User: The target is a syntaxin 6/10/61 N-terminal domain-containing protein from the plant order Malpighiales.

Target sequence: MASSFHEWESDPLFSAAEVVQDSSDRMESLFRRVLHQQSLVQSEHPDPRFLSSIEYHKRDLATILGTAKWQLEDFERAANSSIIANKSQTREDVISRHRQFIMAIREHINEVEKGVKGPSMGDSMRNSE

Starting minibinder, 78 residues: SVAKTAEDLLKLPPKEIYENLKEIYEVLKENGKISPEAGELLSKFFNSGLSDEEIKKFVKKNKTKLQALLYFYWWIKA

The predicted pose of the binder on its target:
């Protein structure tokens, strides 16, 4: 039952992780929209306002990408500082959870970054298999 | 018990994946810590009647988001 205050409610590291997740979700949503709109351009002769909308969303995506990178870097530094401040067997488990969260977000950022800039290097690597 | 990471979640039988996601959803919702996007995603999952294979595909497709949800779940339960 409720026996004490929930430490996570006041932990700034928890809040920082929530900020990172929010940016990652917004990034994913906008990335999927850009990819979908780009596929429609290839299939149709689009209205000039449709093309302008794609460029708007791509600029927004670049901003969100930069924000997500900065927030992840800030979170990583805060998490590392928290790890150094604590020592116990639970530190290994905690370290693993922080690391896996950071890795998942970084992989997602990298995926979006490559998808926005185009797949030319990716195509070369695929063909060489 | 609930998987520690999205990688561990993928290793579970589909029935246990379902049960884990339901527990994660209920805990995060109860604590006001589920985003509208995550809530909608999981609600669709619970209501879609997915096959075992589709459940595995769902976890693979949403690995980043589920990793984040698991991360917050275990932080709250700690």
């Amino acid at each position: 039952m409720a026996s004490s205050f929930h430490e996570w409610e006041s932990d700034p590291l928890f809040s920082a992780a929530e900020v990172v997740q929010d940016s990652s979700d917004r990034m994913e949503s906008l990335f999927r929209r850009v990819l979908h709109q780009q596929s429609l351009v290839q299939s149709e002769h689009p209205d000039p306002r449709f093309l302008s909308s794609i460029e708007y969303h791509k600029r927004d995506l670049a901003t969100i990408l930069g924000t997500a990178k900065w927030q992840l870097e800030d979170f990583e530094r805060a998490a590392n500082s928290s790890i150094i401040a604590n020592k116990s067997q639970t530190r290994e488990d905690v370290i693993s959870r922080h690391r896996q969260f950071i890795m998942a977000i970084r992989e997602h950022i990298n995926e979006v970054e490559k998808g926005v800039k185009g797949p030319s290097m990716g195509d070369s690597m695929r063909n060489s298999e | 018990s609930v998987a520690k990471t999205a990688e561990d979640l993928l290793k579970l039988p589909p029935k246990e994946i379902y049960e884990n996601l339901k527990e994660i959803y209920e805990v995060l919702k109860e604590n006001g810590k589920i985003s509208p996007e995550a809530g909608e995603l999981l609600s669709k999952f619970f209501n879609s009647g997915l096959s075992d294979e589709e459940i595995k595909k769902f976890v693979k497709k949403n690995k980043t988001k589920l990793q984040a949800l698991l991360y917050f779940y275990w932080w709250i339960k700690a």

Where is the site?

Advisor: It is a mostly helical surface, spanning roughly target residues 6 to 32 and 93 to 111, and the binder meets it chiefly with its fourth helix. Every structure and binding outcome here is computed rather than measured. Each candidate is compared with the parent sequence, the best design so far.

User: Binder Ala68 touches target Gln21 and Phe101. Tyr71 lies against target Phe75, Arg97, His98 and Phe101, hydrogen bonding to His98, and Phe72 covers target Phe14, Ala17, Glu18 and Gln21. Do Ala68→Phe, Tyr71→Phe and Phe72→His together tend to improve or spoil binding?

Advisor: They are predicted to spoil it badly, and no reliable placement emerges. Crowding at 68, the missing hydroxyl at 71 or the more polar ring at 72 could each contribute.

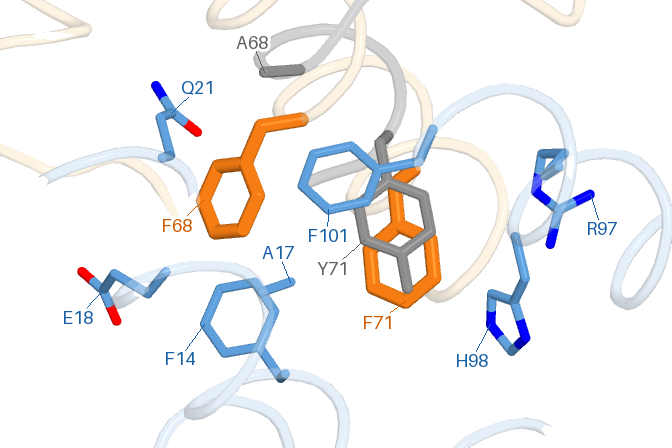
Tyr71→Phe and Ala68→Phe near target Gln21, His98 and Phe101, with old side chains gray, new ones orange and target residues blue. Each close-up shows one of several predicted models, with close polar atoms joined by dashes; some don't hold up in repeat predictions, and the text doesn't count them.

User: What happens with Lys4→Tyr, where there is no steady target contact, plus Tyr71→Glu, at the ring beside target His98?

Advisor: Predicted binding deteriorates sharply, leaving the binder's position uncertain. I suspect the charge replacing a well-surrounded ring, though neither substitution is isolated.

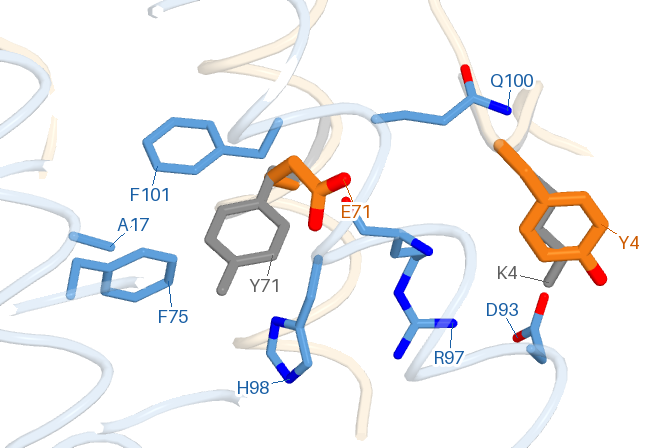
Tyr71→Glu and Lys4→Tyr, overlaid on the parent's pose, with target Asp93, Arg97, His98 and Phe101.

User: Binder Asn31 rests against target Trp8. Does Asn31→Asp make a better binder?

Advisor: No, a worse one in the prediction. Asp31 still meets Trp8, and binder Ser35 gains a hydrogen bond to target Asp25, but binder Lys33 and Ile76 lose target Phe14. A negative charge may unsettle the fit around these aromatic rings.

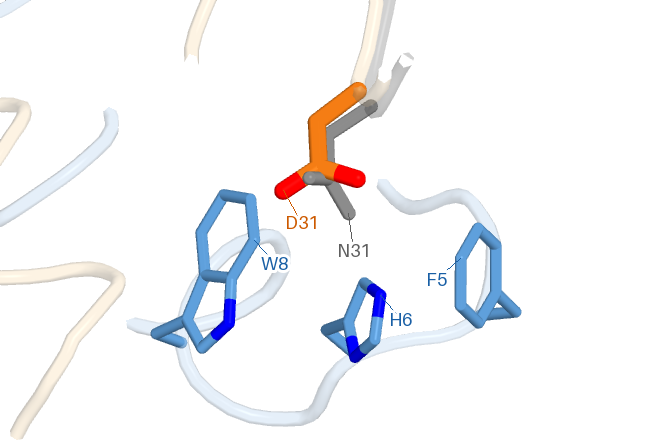
Asn31→Asp beside target Phe5, His6 and Trp8.

User: Binder Lys65 forms a salt bridge with target Asp25. Does Lys65→Arg tend to help or hurt?

Advisor: It is predicted to help, so this becomes the parent sequence. The bridge persists and binder Ser35 hydrogen bonds to Asp25, although binder Lys61 now nears the like-charged target Arg32. Arginine's broad, flat tip may engage the carboxylate better than lysine's amine.

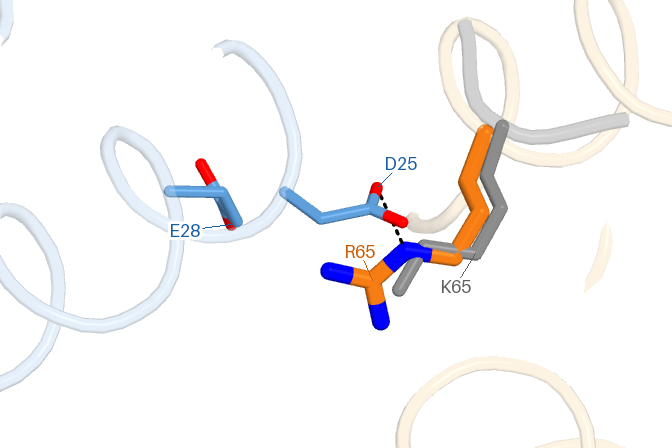
Lys65→Arg with target Asp25 and Glu28.

User: Binder Lys33 touches target Trp8 and Phe14 and pairs with Glu18, while Ala68 faces target Gln21 and Phe101. What happens with Lys33→Trp and Ala68→Lys?

Advisor: Binding probably deteriorates a great deal, by the modelling. Trp33 touches target Phe14 and Gln21 but leaves Trp8, keeping only a hydrogen bond to Glu18. Lys68 additionally reaches target Ile105 and Ser24, while binder Arg65 loses Asp25. The new contacts seemingly cannot repay the lost salt bridges or a charge among nonpolar neighbours.

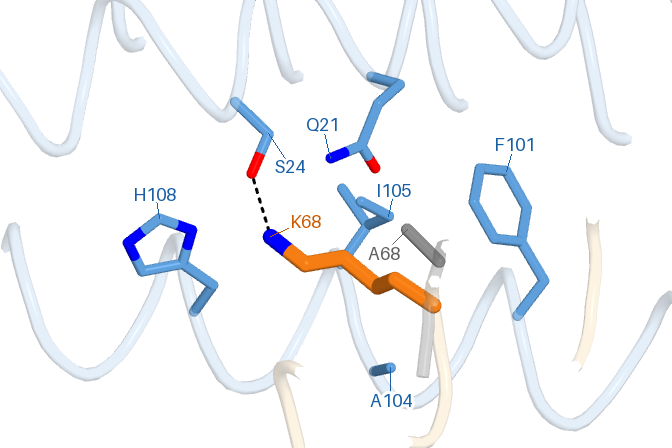
Ala68→Lys among target Gln21, Ser24, Phe101 and Ile105.

User: Does Phe72→Lys, replacing the ring over target Phe14, Ala17, Glu18 and Gln21, make a better binder?

Advisor: No, it is predicted to be far worse. Lys72 keeps Phe14 and hydrogen bonds to Gln21, but no longer covers Ala17 or Glu18. A thin, charged chain is probably a poor replacement for a broad nonpolar face.

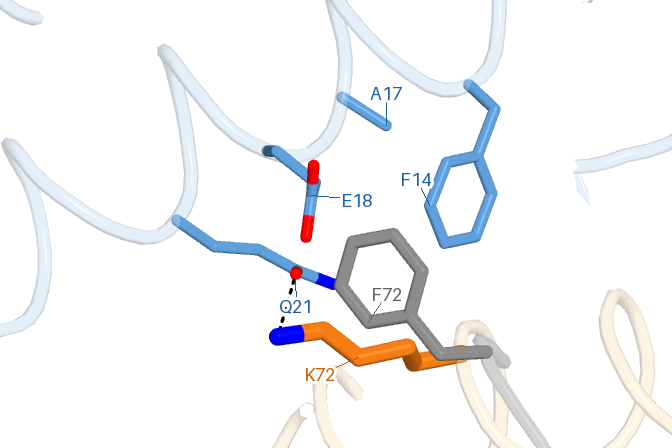
Phe72→Lys with target Phe14, Ala17, Glu18 and Gln21.

User: Binder Asn31, Lys33 and Ile76 all touch target Trp8. The latter two also meet Phe14, and Lys33 pairs with Glu18. Do Asn31→Leu, Lys33→Leu and Ile76→Thr improve or spoil things?

Advisor: They tend to spoil predicted binding. All still reach Trp8, but Leu33 cannot form the salt bridge and Thr76 loses Phe14. Either loss could matter.

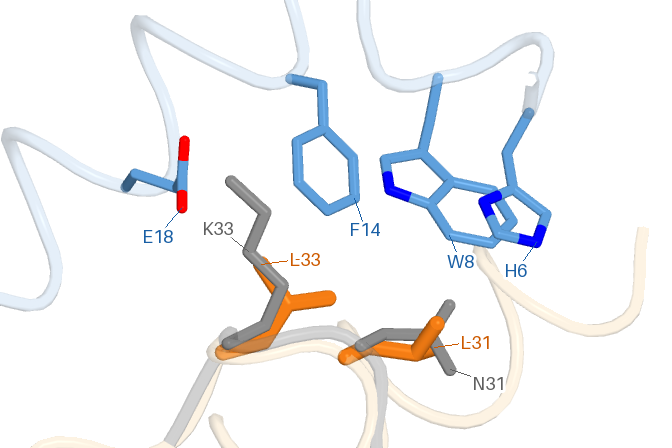
Lys33→Leu and Asn31→Leu near target Trp8, Phe14 and Glu18.

User: What happens when Arg65→His replaces the binder's salt bridge partner for target Asp25?

Advisor: Computed binding deteriorates. His65 only grazes target Gln21 and Asp25. Shorter and mostly neutral, histidine presumably lacks the reach and charge to stand in for arginine.

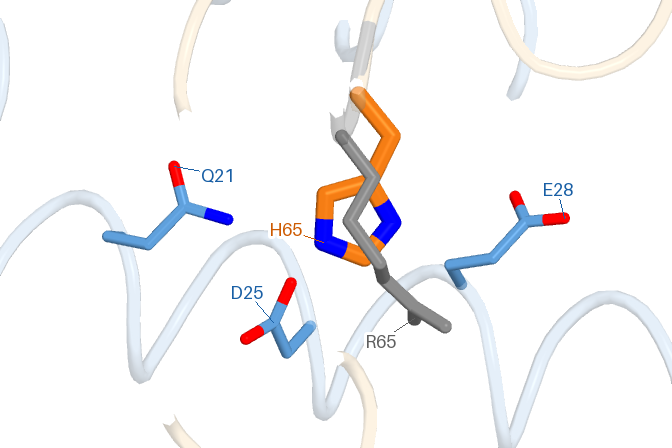
Arg65→His with target Gln21, Asp25 and Glu28.

User: Binder Lys61 lies against target Arg32, Arg65 pairs with Asp25, and Ile76 touches Trp8 and Phe14. Do Lys61→Trp, Arg65→His and Ile76→Met make a better binder?

Advisor: No, a worse one as modelled. Trp61 removes the like-charge pairing but hardly reaches Arg32, and Met76 keeps isoleucine's partners. His65 offers Asp25 only a hydrogen bond, which is a likely cause, since that substitution also hurts alone.

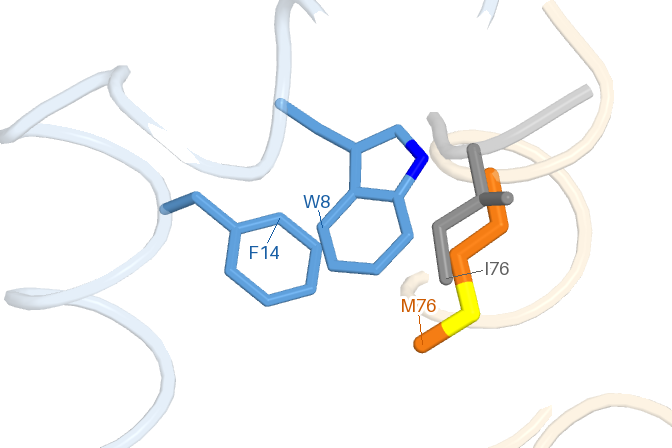
Ile76→Met against target Trp8 and Phe14.

User: Is binding helped or harmed by Asn31→Lys, beside target Trp8, with Tyr71→Glu, against target Arg97, His98 and Phe101?

Advisor: The prediction is severe harm, with no dependable bound arrangement. Both candidates carrying Glu71 behave this way, which points toward the lost tyrosine without clearing Lys31.

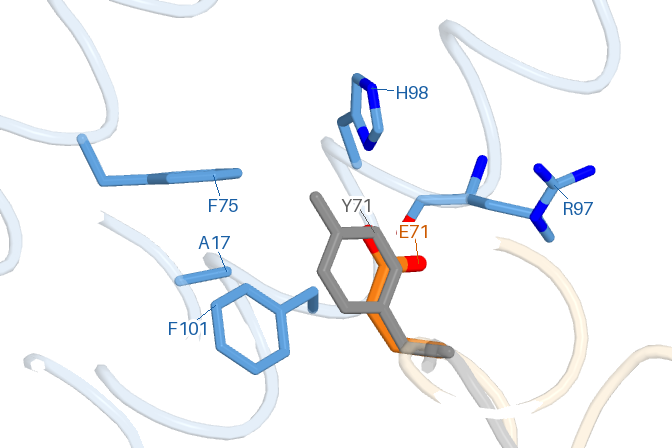
Tyr71→Glu with target Phe75, Arg97, His98 and Phe101.

User: Binder Trp75 lies against target Leu13, Phe14 and His98, and Lys61 against target Arg32. What happens with Lys61→Phe and Trp75→Glu?

Advisor: Binding is expected to deteriorate. Phe61 finds no lasting partner. Glu75 keeps Phe14 and forms a salt bridge with target Arg97, but sits near the like-charged Asp11, and binder Tyr71 loses its hydrogen bond to His98. The new bridge probably cannot replace the large ring's packing.

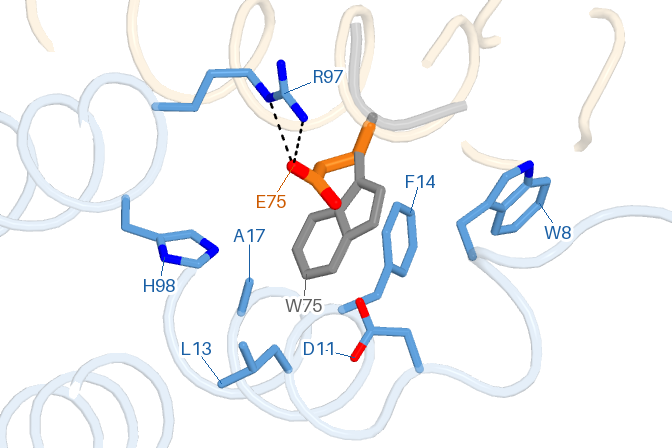
Trp75→Glu among target Asp11, Leu13, Phe14, Arg97 and His98.

User: Binder Lys33 touches target Trp8 and Phe14 and pairs with Glu18, and Phe72 spans target Phe14, Ala17, Glu18 and Gln21. Do Lys33→Arg and Phe72→Leu make a better binder?

Advisor: No, the prediction is worse. Arg33 preserves lysine's contacts, whereas Leu72 retains only Phe14. That suggests position 72 needs breadth as well as nonpolar character.

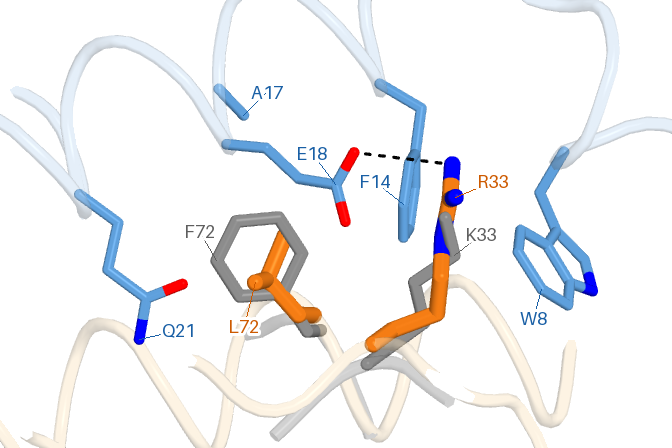
Phe72→Leu and Lys33→Arg with target Trp8, Phe14, Ala17, Glu18 and Gln21.

User: Does Ala68→Asp alone, facing target Gln21 and Phe101, tend to improve or spoil binding?

Advisor: It is predicted to spoil it greatly, and the binder has no convincing placement. Burying a carboxylate against Phe101 would strip away its water with no positive partner to compensate.

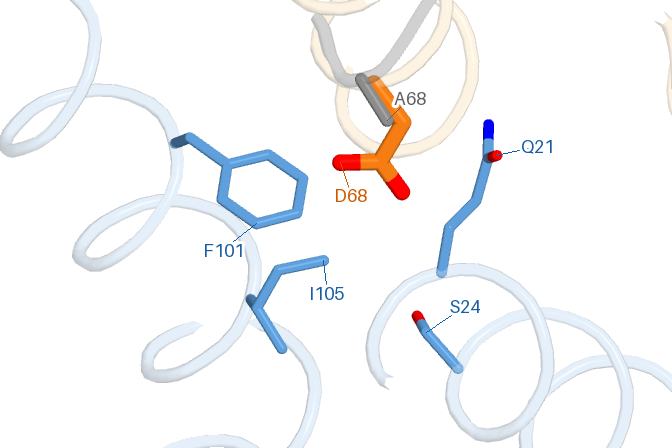
Ala68→Asp, overlaid on the parent's pose, near target Gln21, Ser24, Phe101 and Ile105.

User: What happens with Tyr71→Arg, where the ring meets target Arg97, His98 and Phe101?

Advisor: Modelled binding deteriorates drastically, again without a trustworthy pose. Repulsion from Arg97 may contribute, but the glutamate candidates fare badly too, so losing the tyrosine's fit is the broader explanation.

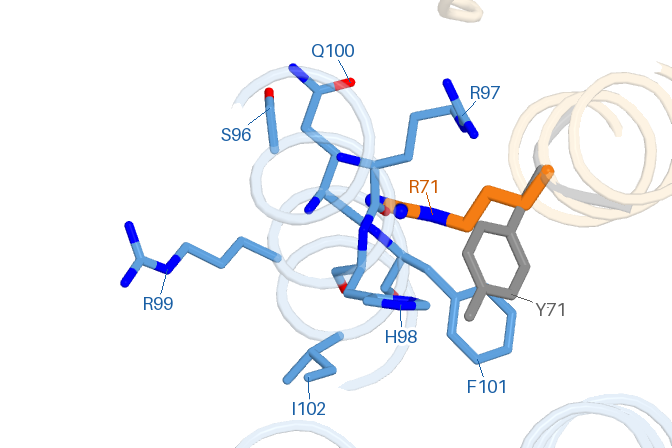
Tyr71→Arg, overlaid on the parent's pose, with target Arg97, His98 and Phe101.

User: Binder Val2 makes no steady target contact, and Leu69 just brushes target Gln21. Do Val2→Ile and Leu69→Ala make a better binder?

Advisor: Yes, they are predicted to, and both join Arg65 in the parent sequence. Neither new residue holds a target contact, though binder Thr5 now touches target Gln100. The contacts do not really explain the gain or show which substitution supplies it.

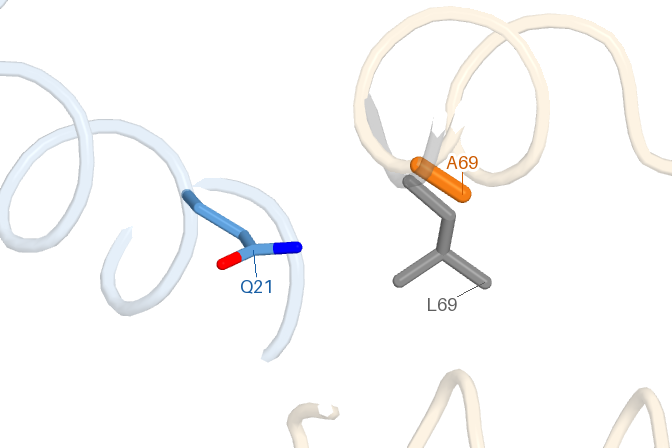
Leu69→Ala near target Gln21.

User: Binder Arg65 now bonds to the side chain and backbone of target Asp25, touches Glu28 and lies near Arg32. Glu30 has no regular target partner. Do Glu30→Ala and Arg65→His help or hurt?

Advisor: They hurt predicted binding greatly. Ala30 stays clear of the target, and His65 hydrogen bonds to Glu28 but loses Asp25. That fits the earlier histidine results, although Ala30 may add to the damage.

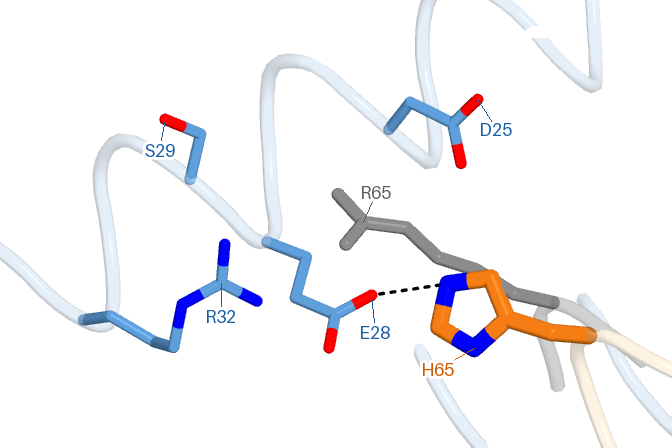
Arg65→His with target Asp25, Glu28 and Arg32.

User: Binder Glu37 sits against the like-charged target Asp25, Ala68 against Phe101, and Phe72 over Phe14, Ala17, Glu18 and Gln21. What happens with Glu37→Asp, Ala68→Leu and Phe72→Leu?

Advisor: Binding probably deteriorates, according to the prediction. Asp37 remains beside Asp25, and Leu68 adds target Gln21 and Ile105, but Leu72 again keeps only Phe14. The lost ring is a plausible cause, so Leu68 cannot be judged separately.

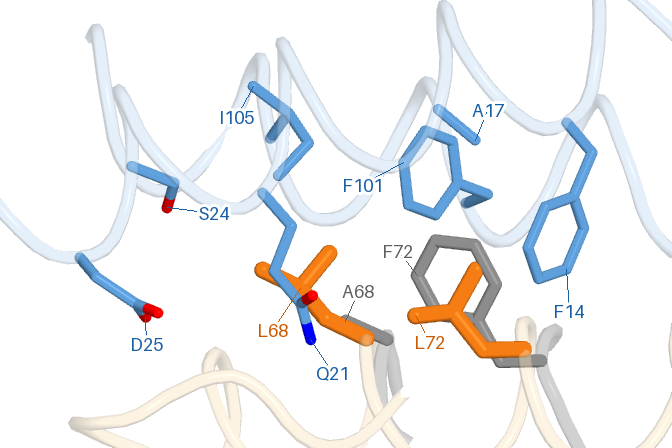
Phe72→Leu and Ala68→Leu with target Phe14, Gln21, Phe101 and Ile105.

User: In this parent sequence, Phe72 still covers target Phe14, Ala17, Glu18 and Gln21. Does Phe72→Lys make a better binder here?

Advisor: No, a far worse one in the model. Lys72 touches Phe14, hydrogen bonds to Gln21 and even forms a salt bridge with Glu18, while binder Ala68 loses target Phe101. Complementary charge apparently cannot substitute for the ring.

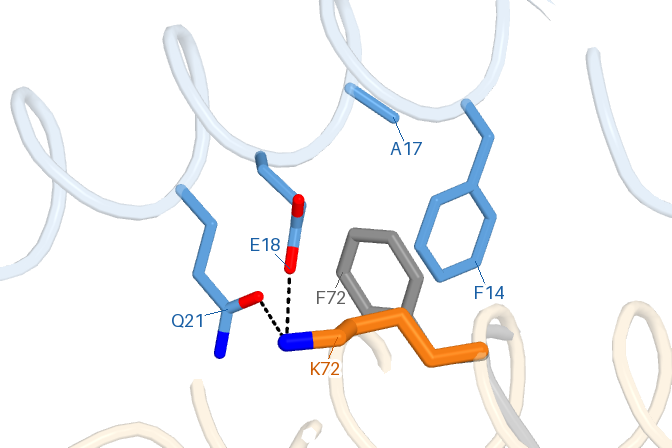
Phe72→Lys beside target Phe14, Ala17, Glu18 and Gln21.

User: Binder Leu10 has no steady target contact, Ala68 touches target Phe101, and Ala78 skims target Arg97. Do Leu10→Gln, Ala68→Pro and Ala78→Gln tend to improve or spoil binding?

Advisor: They are predicted to improve it, and all are kept. Neither glutamine holds a target contact, while Pro68 touches Phe101 and Ala104. The binder shifts: its Lys4 gains a salt bridge with target Asp93 and a backbone hydrogen bond with Arg97, while its Arg65 leaves Asp25 and Glu28. Compact, nonpolar proline may favor this seating, but no substitution can take sole credit.

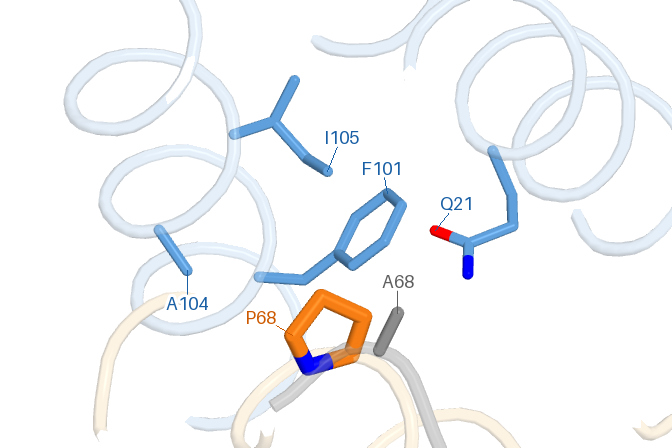
Ala68→Pro with target Gln21, Phe101, Ala104 and Ile105.

User: Which design is best overall?

Advisor: That last candidate, carrying Val2→Ile, Leu10→Gln, Lys65→Arg, Ala68→Pro, Leu69→Ala and Ala78→Gln. Its interface is confidently modelled, and its predicted binding is far better than the starting design's.

Final sequence: SIAKTAEDLQKLPPKEIYENLKEIYEVLKENGKISPEAGELLSKFFNSGLSDEEIKKFVKKNKTRLQPALYFYWWIKQ

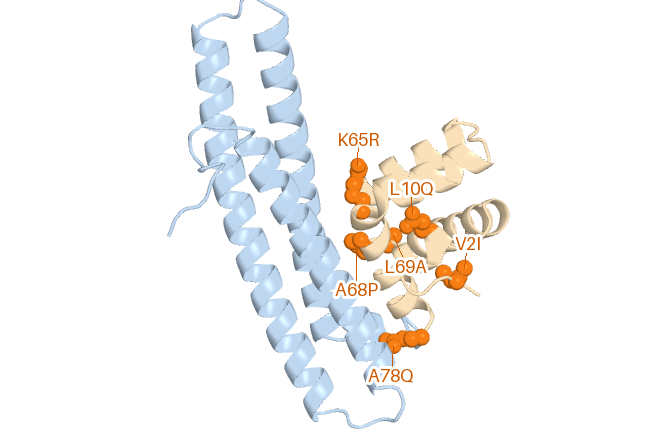
The final complex, with the target pale blue, the binder pale orange and side chains that differ from the start as orange spheres.

User: What does this target want from a binder?

Advisor: The predictions favor an aromatic core on the fourth helix. Binder Tyr71 fits against target Phe75, Arg97, His98 and Phe101, hydrogen bonding to His98, and Phe72 covers target Phe14, Ala17, Glu18, Gln21 and Phe101. Binder Trp75 against target Leu13 and Phe14 also looks valuable, though it is only changed alongside another residue. Position 68, facing target Phe101, seems to suit something compact and uncharged, such as alanine or proline.

Around that core, they favor keeping binder Asn31 and Ile76 against target Trp8, and a long positive side chain at 33 for target Glu18. Arginine at 65 is preferred to lysine or histidine while it pairs with target Asp25. The final pose gives up that bridge, with binder Ser35 bonding to Asp25, Lys4 pairing with target Asp93 and Glu40 with target Arg32.

The predictions argue against charges at binder positions 68, 71, 72 and probably 75, aspartate at 31, and trading the core rings for smaller side chains, even when the replacement gains a hydrogen bond or salt bridge.